# Side-chain replacements in an antibody Fv modeled against diphthamide biosynthesis protein 3

Target, diphthamide biosynthesis protein 3 from Saccharomycetales: MVLYDEIDLEDMSFDSESNTFFYPCPCGDQFQVSVDKLMDDSADMHIAACPNCGLEVSVRFEPDYLYELTGRQPEAQSVPEEVYV

Starting Fv: VH: EVQLQESGPSLVKPSQTLSLTCSVTGDSSAAGVLSWIRKFPGNKLEYMGYIFFDDTPYYHPSLKSRISITRDTSKNQHYLQLSSVTTEDTATYYCANINGGYWGEGTLVTVSA VL: DIVLTQSPATLSVTPGDSVSLSCRASQSVSSYLHWYQQKSHESPRLLIKYASQSLSGIPSRFSGSGSGTDFTLSINSVETEDFGMYFCQQSYSKPLTFGGGTKLEIK

The site comprised the target's N-terminal residues M1 to Y4, loops around C27, D44 and C53, and strand residues I47, L55 and E56. In the starting design, the light chain surrounded target M1 and made polar contacts with D44 and E56. Both chains met target V2, while heavy-chain F52 and F53 covered a largely hydrophobic patch around target L55.

All structures were modeled, so every effect on binding is a prediction, not a measurement. Numbering is sequential along each chain. Each round was compared with the incumbent, the best design up to that point.

## Round 1: heavy-chain I98->P

Carrying heavy-chain I98->P, the binder was predicted to attach less firmly. In CDR-H3, I98 had lain against target V2 and L55 and formed a backbone hydrogen bond with V2. Proline is shorter and constrains the loop, but the variant could not be placed reliably, leaving the cause open.

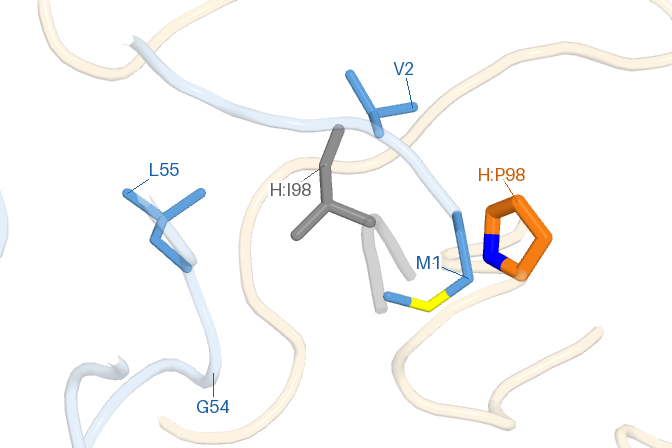
Heavy-chain I98->P overlaid on the earlier pose near target V2 and L55, with the old side chain gray, the new one orange and target residues blue. In every panel, a dashed line is a polar contact in that particular model; the discussion ignores those that don't recur across predictions.

## Round 2: heavy-chain F52->L

Once heavy-chain F52->L was introduced, the predicted interaction weakened. The CDR-H2 phenylalanine had bridged target Y4 and L55. The new pose was uncertain, but leucine probably lacked the broad, flat surface needed to cover both.

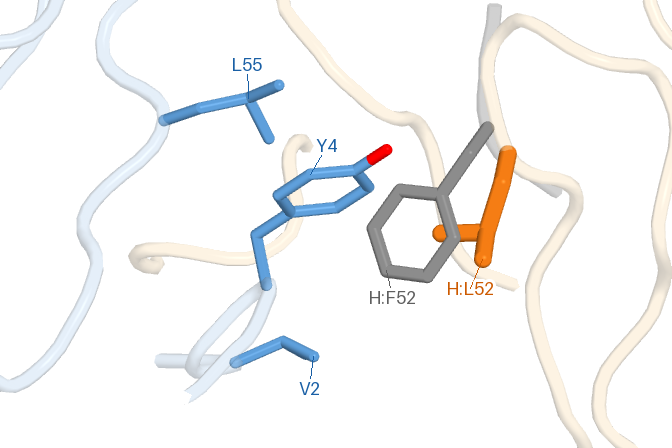
Heavy-chain F52->L overlaid on the earlier pose near target V2, Y4 and L55.

## Round 3: heavy-chain Y50->Q and light-chain Y50->F

Relative to the incumbent, heavy-chain Y50->Q with light-chain Y50->F weakened the computed association. The heavy-chain tyrosine had rested on target V2. The light-chain tyrosine had contacted target M1, M45 and I47 and hydrogen-bonded to E56. No dependable pose emerged, and losing either the first ring or the second hydroxyl could have mattered.

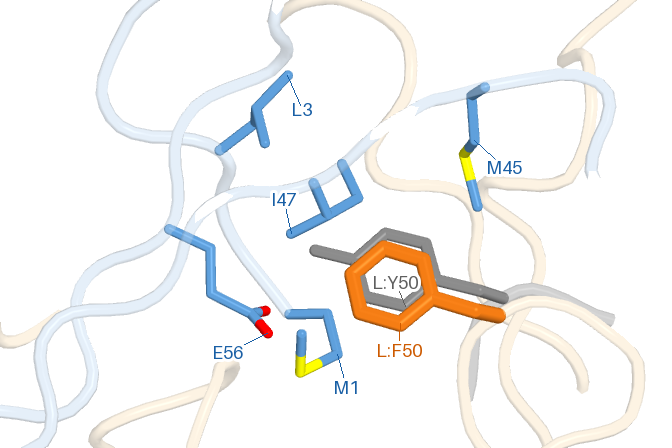
Light-chain Y50->F overlaid on the earlier pose near target M1, M45, I47 and E56.

## Round 4: heavy-chain N99->L and light-chain S31->N

The variant with heavy-chain N99->L and light-chain S31->N had a lower estimated affinity than the incumbent. N99 had only grazed target M1 and G54, whereas S31 had hydrogen-bonded to target D44 beside M45. Asparagine's extra length may have disturbed that bond, although the model was too uncertain to show this.

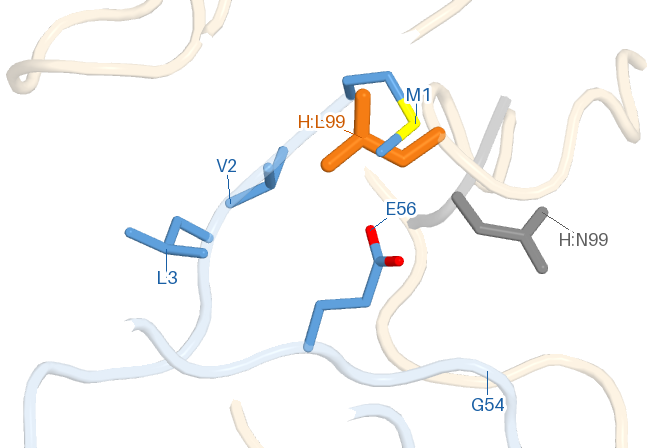
Heavy-chain N99->L overlaid on the earlier pose near target M1, G54 and E56.

## Round 5: heavy-chain V33->T and F53->M, light-chain Y50->V

The binder bearing heavy-chain V33->T and F53->M with light-chain Y50->V underperformed the incumbent in predicted binding, and its placement was unresolved. V33 had brushed target L55, and F53 had covered target P26, C27, C53 and L55. Valine at light-chain position 50 offered neither tyrosine's reach nor its hydroxyl for target E56, one plausible cost among several.

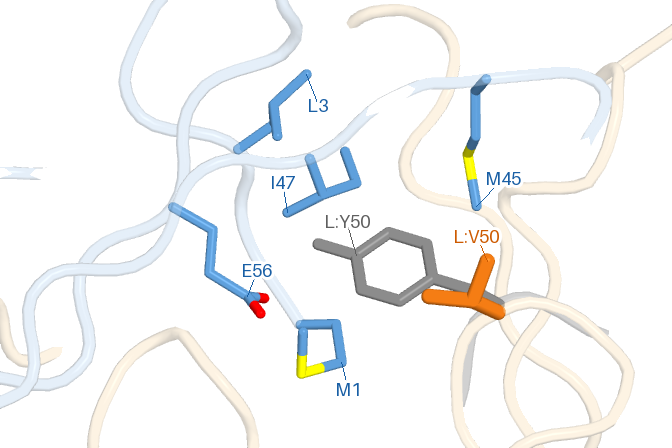
Light-chain Y50->V overlaid on the earlier pose near target M1, M45, I47 and E56.

## Round 6: light-chain S30->D, Y32->W and L96->W

The light chain was altered by S30->D, Y32->W and L96->W, and the modeled grip loosened. S30 had lain near target D44, Y32 against L3 and M45, and L96 against V2. With no reliable pose, both repulsion between aspartates and crowding by the tryptophans remained possible explanations.

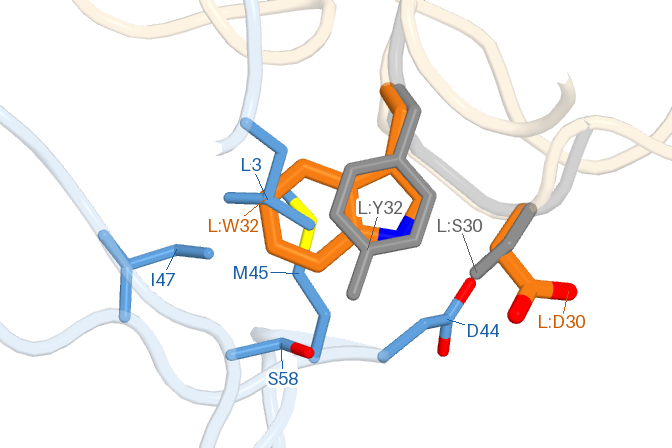
Light-chain Y32->W and S30->D overlaid on the earlier pose near target L3, D44 and M45.

## Round 7: heavy-chain F53->L and N99->R

With heavy-chain F53->L and N99->R, the binder was expected to attach less firmly. Leucine replaced the ring over target P26, C27, C53 and L55, while arginine introduced bulk and charge near target M1 and G54. The complex was poorly defined, and neither replacement could be singled out.

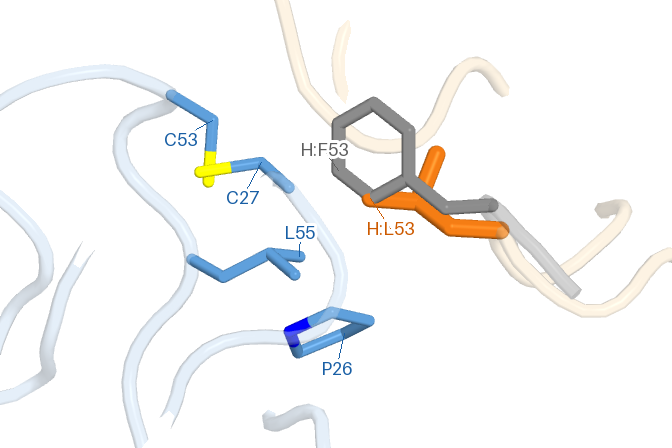
Heavy-chain F53->L overlaid on the earlier pose near target P26, C27, C53 and L55.

## Round 8: heavy-chain S29->Y, light-chain Y32->D and S91->P

After heavy-chain S29->Y and light-chain Y32->D and S91->P were introduced, the computed interaction weakened. S29 had been marginally in contact with target N52 and C53, and S91 with M1. Aspartate probably suited target L3 and M45 less well than the ring of Y32, but no trustworthy pose was available to confirm it.

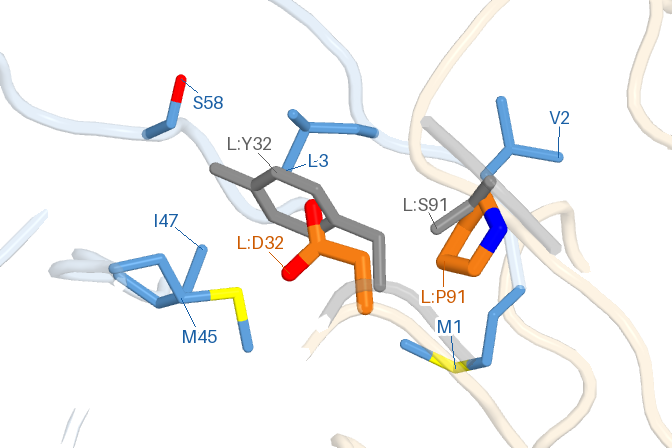
Light-chain Y32->D and S91->P overlaid on the earlier pose near target M1, L3 and M45.

## Round 9: heavy-chain V33->A and I98->P

Relative to the incumbent, heavy-chain V33->A with I98->P strengthened the predicted association, and both were carried forward. A33, like valine, only skimmed target L55. P98 kept the L55 contact and the backbone hydrogen bond with target V2, but no longer packed against V2. Heavy-chain F52 took over from Y47 against V2, S29 hydrogen-bonded to the target N52 backbone, and N99 reached target E56.

Proline alone had fared worse in round 1, so its effect depended on position 33. The smaller alanine may have made room for the constrained loop, though it was never tested alone.

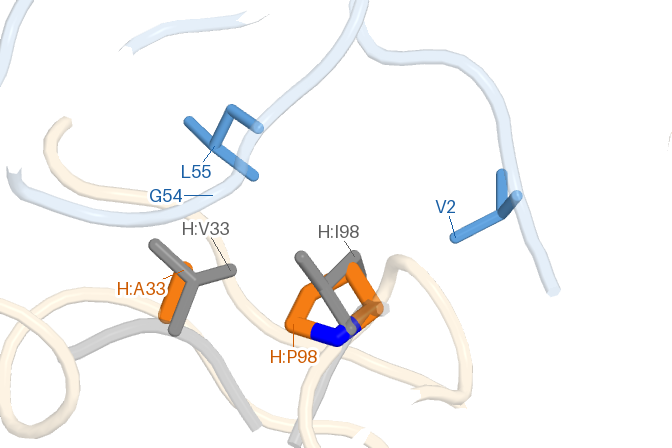
Heavy-chain I98->P and V33->A near target V2, G54 and L55.

## Round 10: heavy-chain D27->N and N99->E

Affinity with heavy-chain D27->N and N99->E was estimated to be far below the incumbent's. D27 had been peripheral, near target N52, but N99 had hydrogen-bonded to the target G54 backbone beside E56. Glutamate could not ordinarily donate that bond and might repel E56, an inference the uncertain pose could not verify.

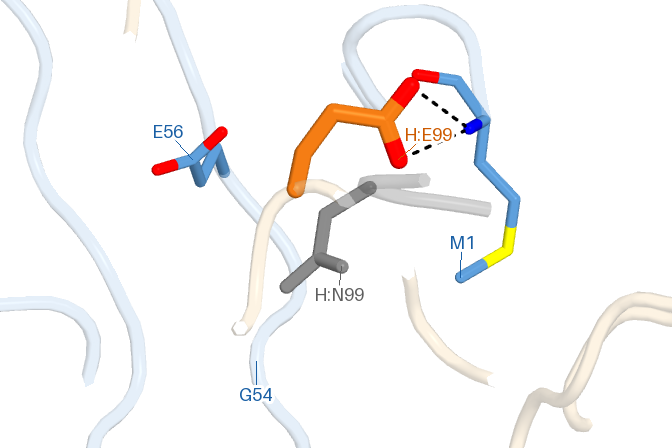
Heavy-chain N99->E near target M1, G54 and E56.

## Round 11: heavy-chain S29->T, light-chain Y32->F and Y50->F

The binder bearing heavy-chain S29->T and light-chain Y32->F and Y50->F fell far short of the incumbent in predicted binding. S29 had hydrogen-bonded to the target N52 backbone, Y32 to target E6, and Y50 to target E56. The variant had no settled placement, but removing the tyrosine hydroxyls plausibly cost the bonds to those glutamates.

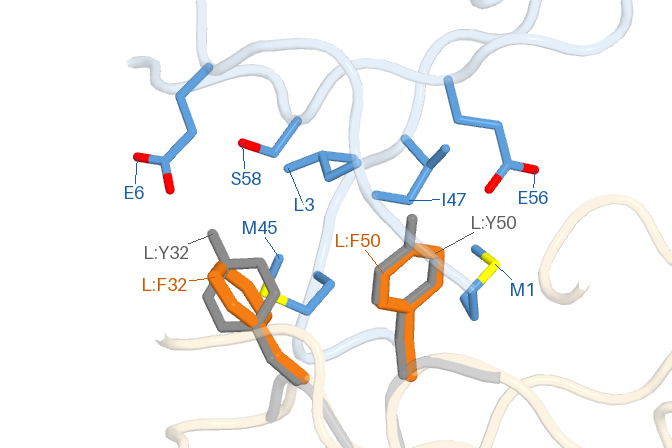
Light-chain Y50->F and Y32->F overlaid on the earlier pose near target E6, M45 and E56.

## Round 12: heavy-chain S35->W and F53->Y, light-chain K49->R

The binder was altered by heavy-chain S35->W and F53->Y and light-chain K49->R, and its computed grip loosened greatly. S35 had sat near target V2, F53 on the patch around C27, and K49 against M1, in a salt bridge with E56. All the new residues were larger, suggesting crowding, although the pose was unreliable.

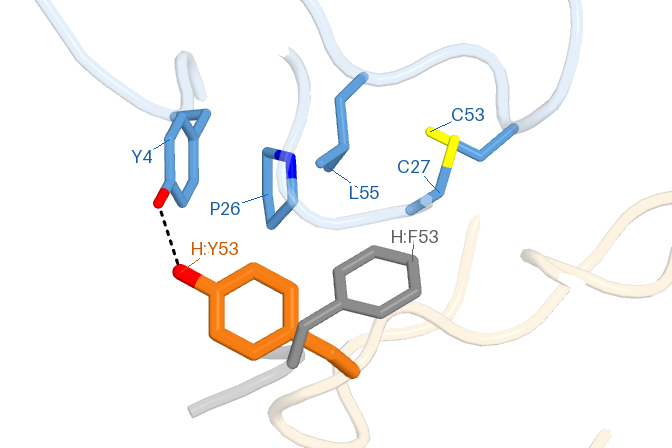
Heavy-chain F53->Y near target P26, C27, C53 and L55.

## Round 13: heavy-chain A30->R and A31->L, light-chain S30->K

Carrying heavy-chain A30->R and A31->L with light-chain S30->K, the binder was predicted to attach more firmly and became the incumbent. None of the old residues had held a steady target contact. R30 now hydrogen-bonded to the target P51 backbone and lay against N52, L31 grazed target C53, and K30 met target D44, whose charge it complemented.

Elsewhere in the heavy chain, G32 formed a backbone hydrogen bond with target C53, D54 bonded to Y4, and Y47 returned to V2, while S29 released N52 and F53 left C53. Longer side chains apparently extended the rim of the interface, but their contributions were not separated.

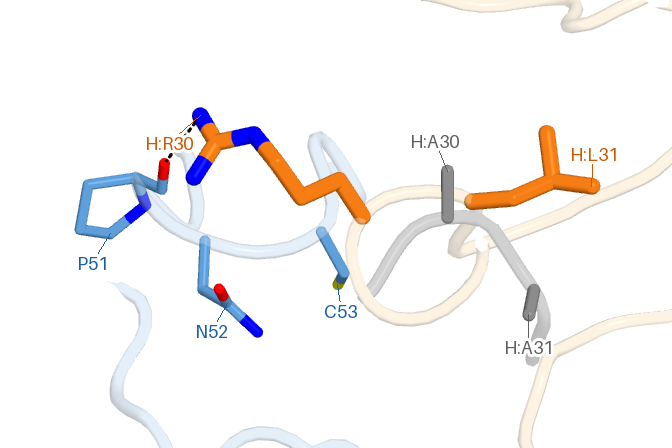
Heavy-chain A30->R and A31->L near target P51, N52 and C53.

## Round 14: heavy-chain S28->T and G32->F

Once heavy-chain S28->T and G32->F were introduced, the modeled interaction weakened sharply. Position 28 stayed clear of the target. F32 reached target C27 but lacked glycine's backbone bond with C53. Heavy-chain R30, D54 and Y47 also lost their contacts with target P51, Y4 and V2, respectively. New CDR-H3 contacts with target V2, G54 and L55 evidently did not compensate.

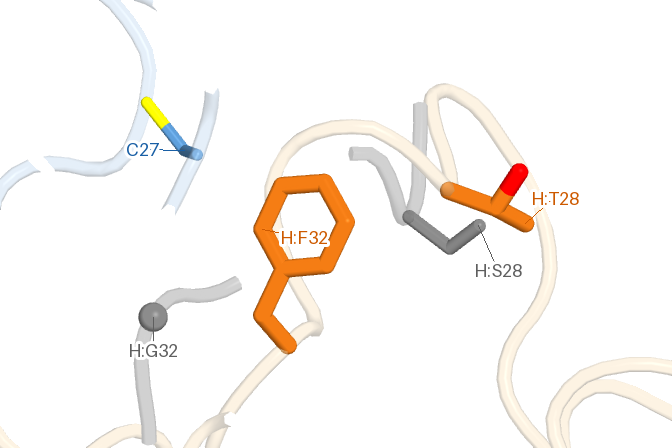
Heavy-chain G32->F and S28->T near target C27, with the old binder overlaid on the new pose.

## Round 15: heavy-chain G32->F and P57->E, light-chain Y92->K

Relative to the incumbent, heavy-chain G32->F and P57->E with light-chain Y92->K weakened the predicted association. Positions 57 and 92 made no steady target contact before or after. F32 leaned on target C53 without the backbone bond, heavy-chain R30 again lost target P51, and the backbone bond of heavy-chain P98 moved from target M1 to V2. The recurring losses suggested that a ring at position 32 displaced CDR-H1, although this replacement was never made alone.

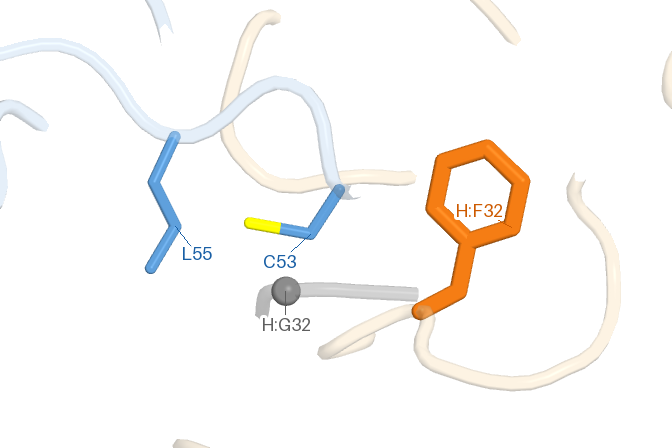
Heavy-chain G32->F near target C53 and L55.

## Round 16: light-chain S31->V and L96->Y

The variant with light-chain S31->V and L96->Y had a much lower estimated affinity than the incumbent. V31 preserved the contact with target M45 but had no hydroxyl for D44. Y96 remained against target V2 and added a hydrogen bond to the L3 backbone. The lost D44 bond was the visible cost, though the larger tyrosine may also have contributed.

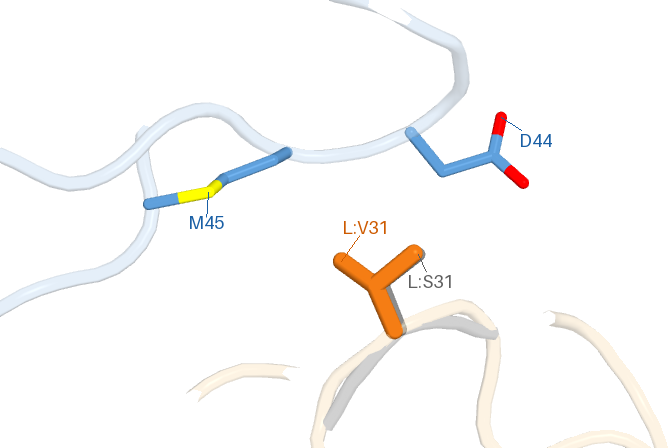
Light-chain S31->V near target D44 and M45.

## Round 17: heavy-chain F53->I

The binder bearing heavy-chain F53->I outperformed the incumbent in predicted binding, and the replacement was kept. Phenylalanine had by then contacted only target C27, whereas isoleucine met both P26 and C27. Its compact, branched shape may have fitted this loop better. Methionine, leucine and tyrosine had been tried only alongside other replacements and in earlier designs, so they offered no direct comparison.

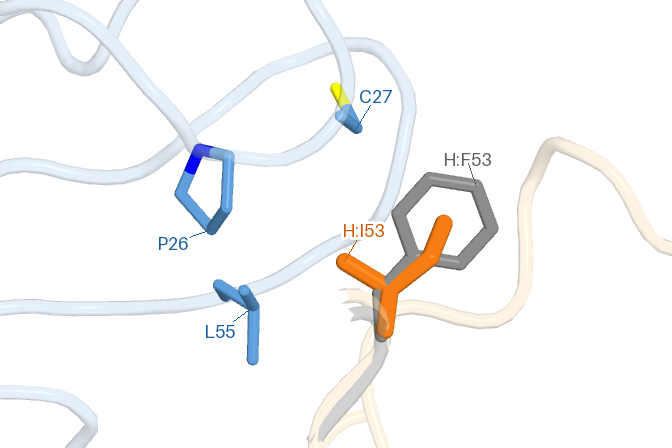
Heavy-chain F53->I near target P26, C27 and L55.

## The resulting design and what the target favors

The best design overall, from round 17: VH: EVQLQESGPSLVKPSQTLSLTCSVTGDSSRLGALSWIRKFPGNKLEYMGYIFIDDTPYYHPSLKSRISITRDTSKNQHYLQLSSVTTEDTATYYCANPNGGYWGEGTLVTVSA VL: DIVLTQSPATLSVTPGDSVSLSCRASQSVKSYLHWYQQKSHESPRLLIKYASQSLSGIPSRFSGSGSGTDFTLSINSVETEDFGMYFCQQSYSKPLTFGGGTKLEIK

It carried heavy-chain A30->R, A31->L, V33->A, F53->I and I98->P, together with light-chain S30->K. Its interface was modeled with confidence, and its predicted binding was far better than that of the starting design.

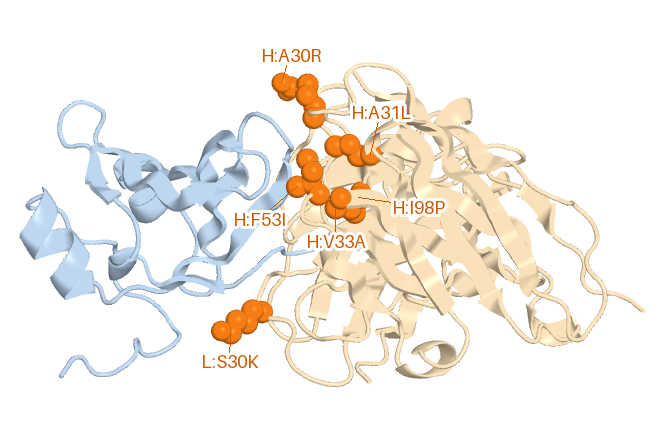
The final complex, with the target pale blue, the binder pale orange and side chains that differ from the start as orange spheres.

The predictions favored a close enclosure of target M1 and V2. Light-chain H34, L46, Y50 and L96 and heavy-chain Y47, Y50, F52 and P98 lined it, while light-chain Y36 and Q89 hydrogen-bonded to the M1 backbone. The adjoining hydrophobic surface was best served by an aromatic ring at heavy-chain 52 for target Y4 and L55, isoleucine at heavy-chain 53 for P26 and C27, and tyrosine at light-chain 32 for L3 and M45. Proline at heavy-chain 98 was favored only together with alanine at 33.

Around this core, the models favored donors and positive charges facing the target's acids: light-chain K30 and S31 at D44, and K49 and Y50 at E56. Heavy-chain G32 and N99 supplied hydrogen bonds to the target backbone at C53 and G54, with R30 alongside N52. On evidence drawn largely from combined replacements, the predictions argued against removing those donors, placing acidic side chains near target D44 or E56, and adding bulk at heavy-chain 32 or beside target V2.